Substitutions in a minibinder against S-locus-specific glycoprotein S13-like

Target, S-locus-specific glycoprotein S13-like from Fagales: MQLNHSQMNRPLSPPAKFFELGFFDPGNSKWYLGIWYKKIPVKTVVWVANKDNPLSNSSSGTFKISDRGNIVVVDGVGSVLWSSKQTQEVVNPVVQLLDSGNLVVRETSEIDPEKHLWQSFDYPTDTLLPDMKMGSNFDSRFDWNLTSWKSSEDPSTGDYSFKLDVHGFLEIFLLKNQEPKYRKWRL

Starting binder: MWMILVEVLDDDDDVLYRFKIIFDDDDADDAILKLKGFFENLRPRRVRLVRVDLDSGEEAVIAEVDE

Predicted starting complex, target first:
């Protein structure tokens, strides 16, 4: 499935109940692929794909599945601005926005959406959603790391991170420019 | 539906940055208590917690942590 800027008023997969995936301009005349709450009066963007590699205002952006089965954001001249990073080729990929707000890539033959090859929940931006597993999976090797926007109109990587480290100790850090400014005691 | 903003403040109490934590309605009170206890024990410099009703946009400061 291939969508461009003019086609992104329509979801890529069956519509999620509470979330929409599409291209948006946060007010800086640049375009990003993001996920936001559907039907909430205050627009609340919860995930941004190409946050550090925006589309220009004059370009037609495309969200599509690559030949390797990765999902990609491509600009009007064919440059890949962002890609899901999975190590395996996906033979018959499906991309789906789940009702939780999780964007997943899985094999078409895999009917369990929790058995995905890639998920956006592993790459958060500034928002923690209810179904993201924070600290509840001690066998997991994932740390959750929220990163601020640079400003309210610029989703590029900001100066602050809110980090949850679950390995050995449950610790939370607030960092400025990747340097710890505050440190939480172990929970 | 509720959102907690984790706001990082500068020395003049202006908001520099925000992080968003969103909860299902039936978990909001428990999550708010856990976050308040967490940040009050953390003692981070210049962090504020704000509860936002996503339907109305109304905001209320629920904790402010200062070193």
């Amino acid at each position: 499935m291939q969508l461009n800027h003019s086609q992104m008023n329509r979801p890529l997969s069956p519509p999620a109940k509470f979330f929409e995936l599409g291209f948006f301009d946060p007010g800086n005349s640049k375009w990003y692929l993001g996920i936001w709450y559907k039907k909430i009066p205050v627009k609340t963007v919860v995930w941004v794909a190409n946050k550090d590699n925006p589309l220009s205002n004059s370009s037609s952006g495309t969200f599509k599945i690559s030949d390797r089965g990765n999902i990609v954001v491509v600009d009007g001249v064919g440059s890949v601005l962002w890609s899901s990073k999975q190590t395996q080729e996906v033979v018959n990929p499906v991309v789906q926005l789940l009702d939780s707000g999780n964007l997943v890539v899985r094999e078409t033959s895999e009917i369990d959406p929790e058995k995905h090859l890639w998920q956006s929940f592993d790459y958060p931006t500034d928002t923690l959603l209810p179904d993201m597993k924070m600290g509840s999976n001690f066998d997991s090797r994932f740390d959750w790391n929220l990163t601020s926007w640079k400003s309210s109109e610029d989703p590029s990587t900001g100066d602050y991170s809110f980090k949850l480290d679950v390995h050995g100790f449950l610790e939370i850090f607030l960092l400025k420019n990747q340097e710890p400014k505050y440190r939480k005691w172990r929970l | 539906m509720w959102m907690i903003l984790v706001e990082v403040l500068d020395d003049d109490d202006d908001v520099l940055y925000r992080f968003k934590i969103i909860f299902d309605d039936d978990d909001a009170d428990d999550a708010i208590l856990k976050l308040k206890g967490f940040f009050e024990n953390l003692r981070p410099r210049r962090v504020r917690l704000v509860r936002v009703d996503l339907d109305s946009g109304e905001e209320a400061v629920i904790a402010e942590v200062d070193e």

All structures and binding effects described here were computed, not measured.

1. With tyrosine 17 changed to phenylalanine, the binder was predicted to bind about as well as the starting design, which remained the baseline. Tyr17, on the binder's second strand, had lain against target Ser148, Lys150 and Tyr160 and hydrogen-bonded to Asp159. Phenylalanine lost Lys150 and Asp159 but reached Leu174, suggesting that the hydroxyl was dispensable.

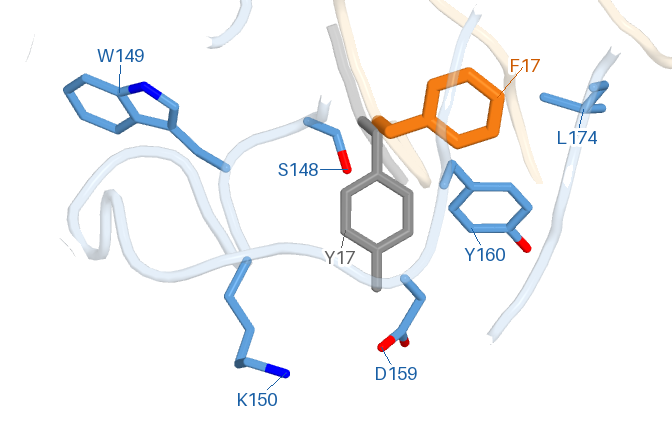
Tyrosine 17 (gray) to phenylalanine (orange), with target residues including Ser148, Asp159 and Tyr160 in blue. These views use one predicted model apiece and draw its polar contacts as dashes; the text goes by what most predictions agree on, which may be fewer bonds.

2. The binder received three substitutions: tryptophan 2 to lysine, phenylalanine 38 to histidine and aspartate 55 to glutamate. Predicted binding improved, and this variant became the baseline. On the helix, Phe38 had rested against target Ile172 and Lys184, whereas histidine only grazed Leu170 and Leu187. Position 2 had no stable target contact in either form, and position 55 stayed at the fringe near target Pro41. These contacts did not explain the gain.

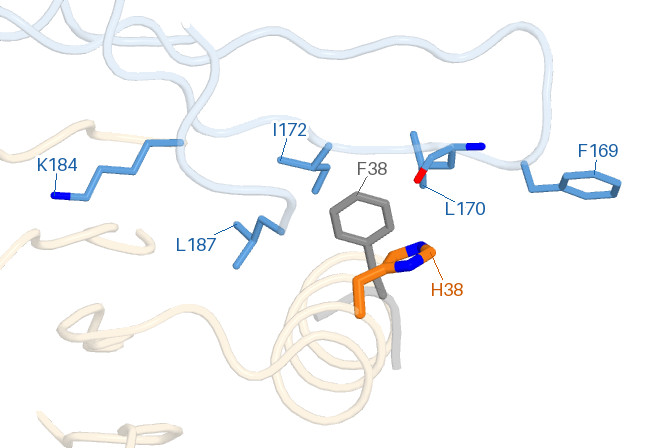
Phenylalanine 38 to histidine, with target Leu170, Ile172, Lys184 and Leu187.

3. Modelled affinity after changing proline 44 to leucine stood about level with the baseline, so proline stayed. This loop residue traded target Trp185 for Tyr182, perhaps an even exchange of aromatic partners.

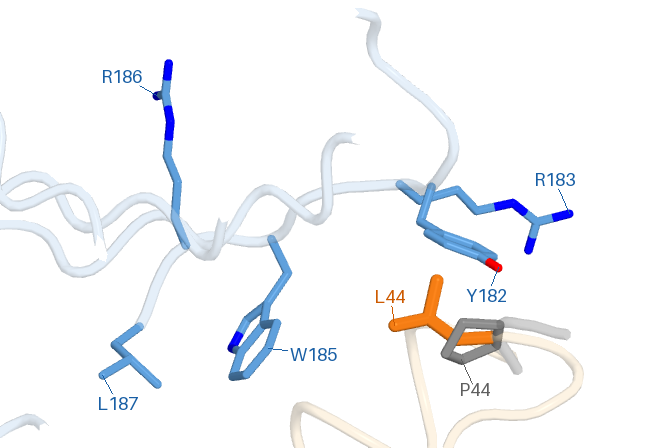
Proline 44 to leucine, with target Tyr182 and Trp185.

4. Valine 8 to alanine, lysine 20 to leucine and phenylalanine 39 to tyrosine were tried together; predicted binding dropped sharply, and none was kept. The variant could not be placed reliably on the target. In the baseline, Val8 had touched target Tyr160 and Leu174, Lys20 had formed a salt bridge with target Asp126, and Phe39 had lacked a steady partner. The loss could not be assigned to any one substitution.

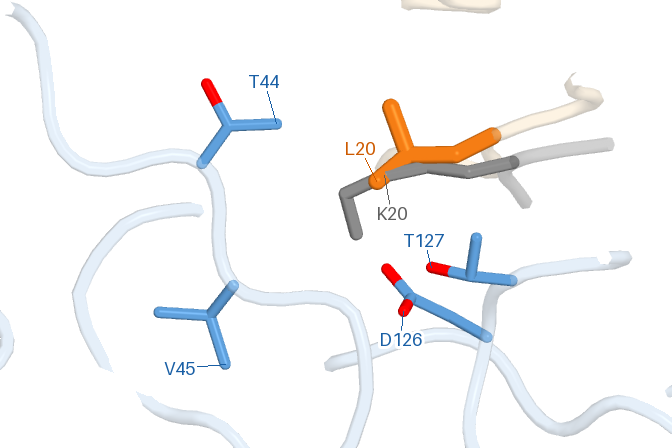
Lysine 20 to leucine, with target Thr44, Asp126 and Thr127.

5. When histidine 38 was returned to phenylalanine, computed binding stayed roughly flat, and the baseline kept histidine. Phenylalanine settled against target Leu170, which histidine had only brushed. The gain in variant 2 therefore probably did not depend on His38.

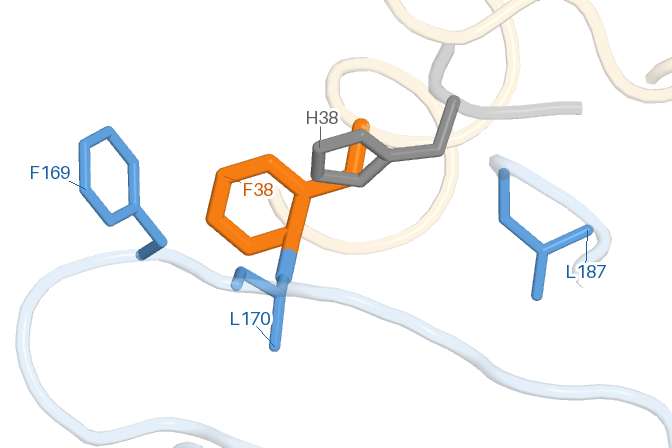
Histidine 38 to phenylalanine, with target Phe169, Leu170 and Leu187.

6. With lysine 20 changed to phenylalanine, the binder was predicted to bind far worse, and lysine stayed. Both residues made backbone hydrogen bonds to target Asp126 and Leu128 and touched Thr127. Phenylalanine, however, lost the Thr44 contact and replaced the Asp126 salt bridge with simple packing. A bulky nonpolar ring plausibly suited this acidic, polar patch poorly.

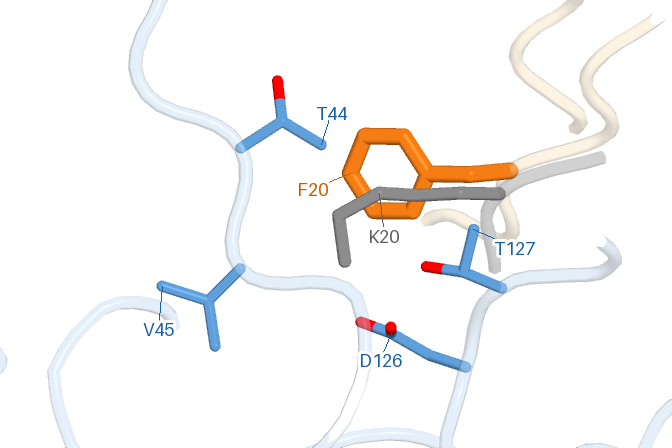
Lysine 20 to phenylalanine, with target Thr44, Asp126 and Thr127.

7. Predicted affinity after changing isoleucine 22 to phenylalanine stood above that of the baseline, and the substitution was carried forward. This second-strand residue kept its backbone hydrogen bond to target Leu128 and its contacts with Tyr37, Thr127, Leu129 and Pro130, while adding Val46. Binder Met1 also gained contacts with target Phe18, Phe19 and Pro130. The larger side chain probably filled this mostly hydrophobic site more completely.

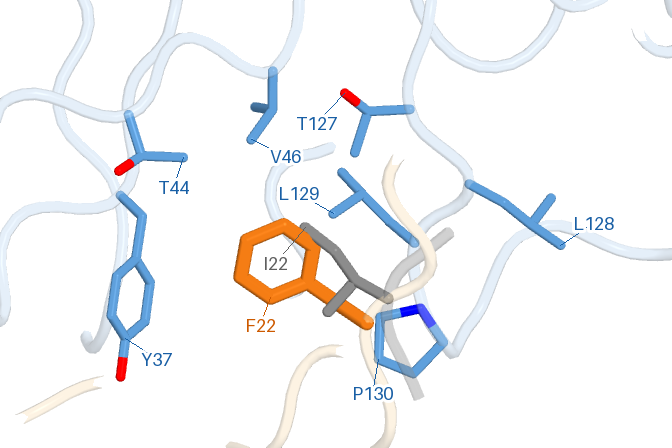
Isoleucine 22 to phenylalanine, with target Tyr37, Val46, Leu129 and Pro130.

8. Lysine 20 to asparagine was tried; modelled binding held about steady, and the baseline was unchanged. Asparagine gave up the salt bridge to target Asp126 and the Thr44 contact, but kept the backbone pairing and a hydrogen bond to Thr127. Read alongside variant 6, this suggested that polarity mattered more here than positive charge.

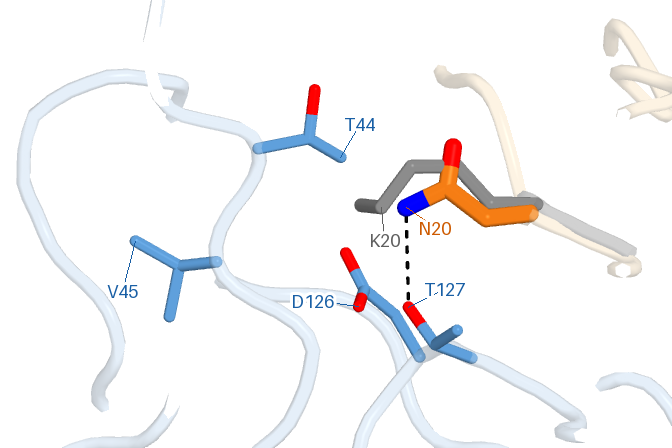
Lysine 20 to asparagine, with target Thr44, Asp126 and Thr127.

9. When arginine 46 was changed to isoleucine, predicted binding went down, so arginine stayed. This loop position, previously without a stable partner, now met target Leu174 and Tyr182, and the binder's helix gained contacts too. However, binder Tyr17 lost target Tyr160, and binder Pro44 lost target Trp185. The new hydrophobic contacts may have come at the expense of more useful ones.

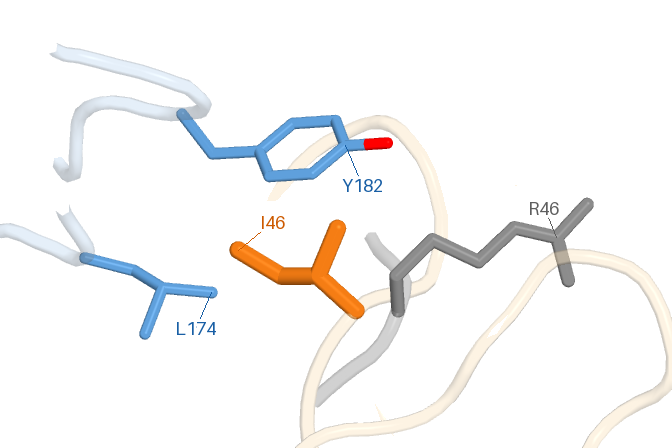
Arginine 46 to isoleucine, with target Leu174 and Tyr182.

10. With tyrosine 17 changed to histidine, the binder was expected to bind worse, and the variant was set aside. In this baseline, Tyr17 lay against target Asp126, Ser148, Trp149 and Tyr160, hydrogen-bonding to Asp126 and the Trp149 backbone. Histidine kept the latter bond and added one to Ser148, but lost Asp126, while binder Leu16 lost target Tyr160. The smaller, more polar ring probably covered this surface less well.

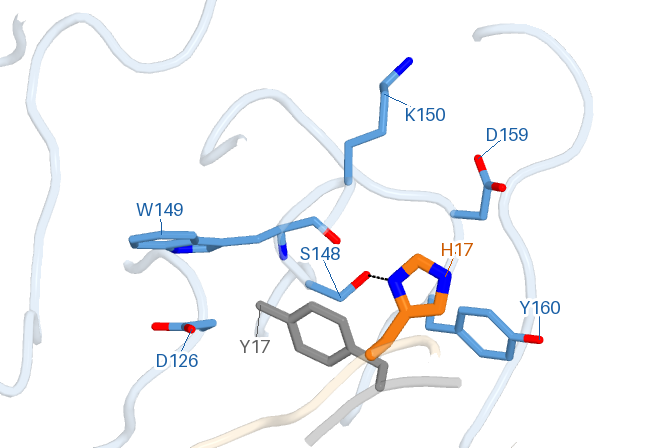
Tyrosine 17 to histidine, with target Asp126, Ser148, Trp149 and Tyr160.

11. The binder was altered by leucine 16 to tyrosine. Weaker predicted binding followed, and leucine was retained. Both side chains touched target Tyr160, but neighbouring binder Tyr17 lost its own contact with that residue. The added ring may have crowded the arrangement there.

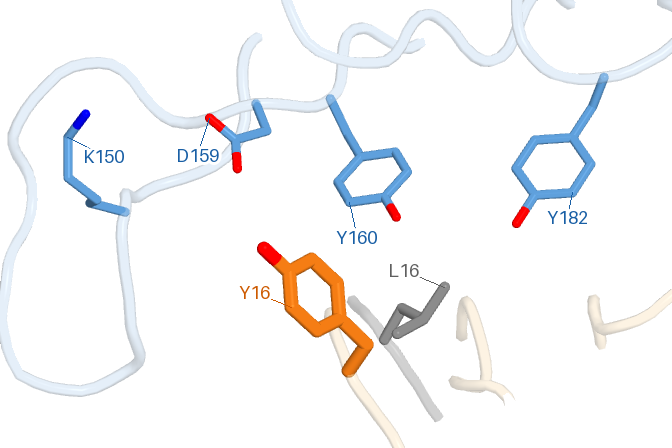
Leucine 16 to tyrosine, with target Lys150, Asp159, Tyr160 and Tyr182.

12. Computed affinity after changing isoleucine 21 to alanine stood below that of the baseline, which was kept. Ile21 had spanned target Leu128 and Phe162, whereas alanine reached only Leu128. Binder Pro44 also lost target Trp185. A methyl group was probably too small to cover this hydrophobic surface.

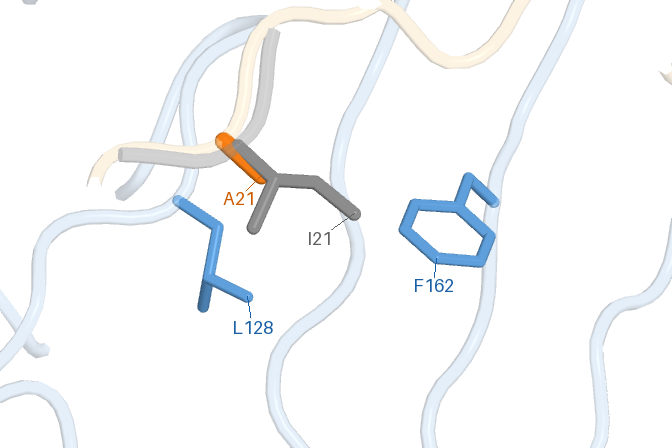
Isoleucine 21 to alanine, with target Leu128 and Phe162.

13. Tyrosine 17 to phenylalanine was tried again, now on the current baseline; predicted binding held roughly steady, and tyrosine stayed. Phenylalanine remained against target Ser148 and Tyr160 without the hydrogen bonds to Asp126 and Trp149. Elsewhere it lost the same contacts as the histidine variant, so those losses alone were unlikely to explain the histidine result. The six-membered ring seemed to matter more than hydrogen bonding.

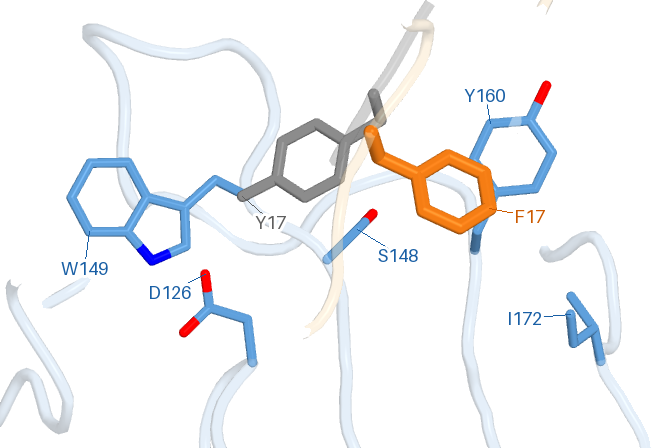
Tyrosine 17 to phenylalanine, with target Asp126, Ser148, Trp149 and Tyr160.

14. When tyrosine 17 was changed to asparagine, modelled binding went down, and the substitution was dropped. Like histidine, asparagine hydrogen-bonded to target Ser148 and the Trp149 backbone. The binder shifted, however, and its Val6 and Leu16 lost target Phe162 and Tyr160, respectively. Polar bonds again appeared unable to replace a large hydrophobic ring.

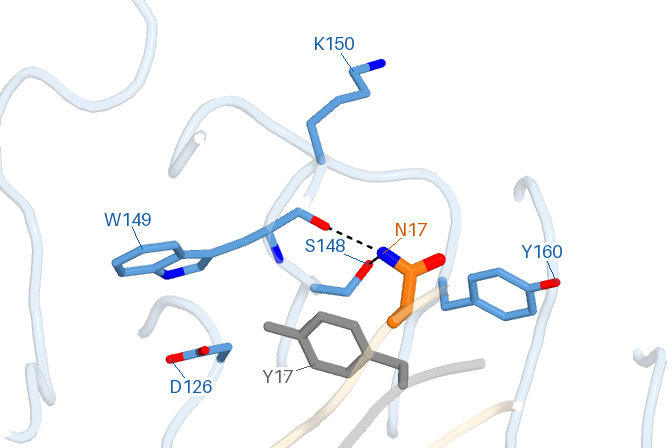
Tyrosine 17 to asparagine, with target Ser148, Trp149 and Tyr160.

15. With tyrosine 17 to leucine, phenylalanine 19 to tryptophan and lysine 20 to valine in place, the binder was predicted to bind far worse, and the baseline stood. The variant adopted a different pose. Leu17 took over target Leu146 and Phe162, former partners of binder Phe19, while Trp19 moved to target Leu128 and Leu170. Val20 lay against target Leu129 and Pro130, keeping the backbone bond to Leu128 but losing that to Asp126. The second strand had apparently slid along the site, though no single substitution could be blamed.

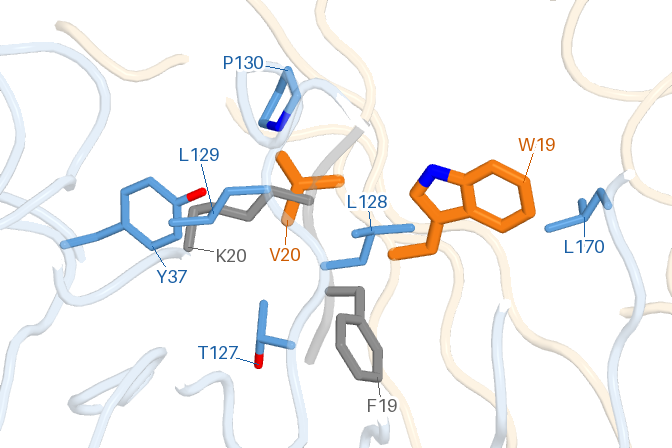
Phenylalanine 19 to tryptophan and lysine 20 to valine, with the old binder laid onto the new pose beside target Leu128, Leu129, Pro130 and Leu170.

The best design was variant 7, predicted to bind far better than the start, with a confidently modelled interface. It carried tryptophan 2 to lysine, isoleucine 22 to phenylalanine, phenylalanine 38 to histidine and aspartate 55 to glutamate.

Final binder: MKMILVEVLDDDDDVLYRFKIFFDDDDADDAILKLKGHFENLRPRRVRLVRVDLESGEEAVIAEVDE

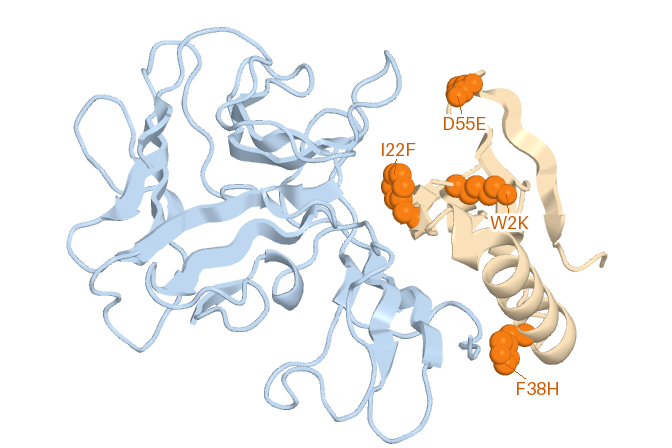
The final complex, with the target in pale blue, the binder in pale orange and the side chains that differ from the start as orange spheres.

The predictions favored a binder whose second strand carried the interface, pairing through the backbone of positions 20 and 22 with target Asp126 and Leu128. Along that strand, they favored leucine over tyrosine at 16 and tyrosine or phenylalanine at 17, both beside target Tyr160. Position 20 suited a polar residue, lysine or asparagine, near target Asp126 and Thr127. Position 21 suited a hydrophobic side chain long enough to reach target Phe162, and 22 suited phenylalanine against target Tyr37, Val46 and Leu129. Binder Phe19 sat against the target strands bearing Leu146 and Phe162, but was never varied alone.

The predictions disfavored smaller polar residues at 17, a bulky nonpolar ring at 20, truncation at 21, isoleucine at 46, and the combined replacement at 17, 19 and 20 that displaced the strand.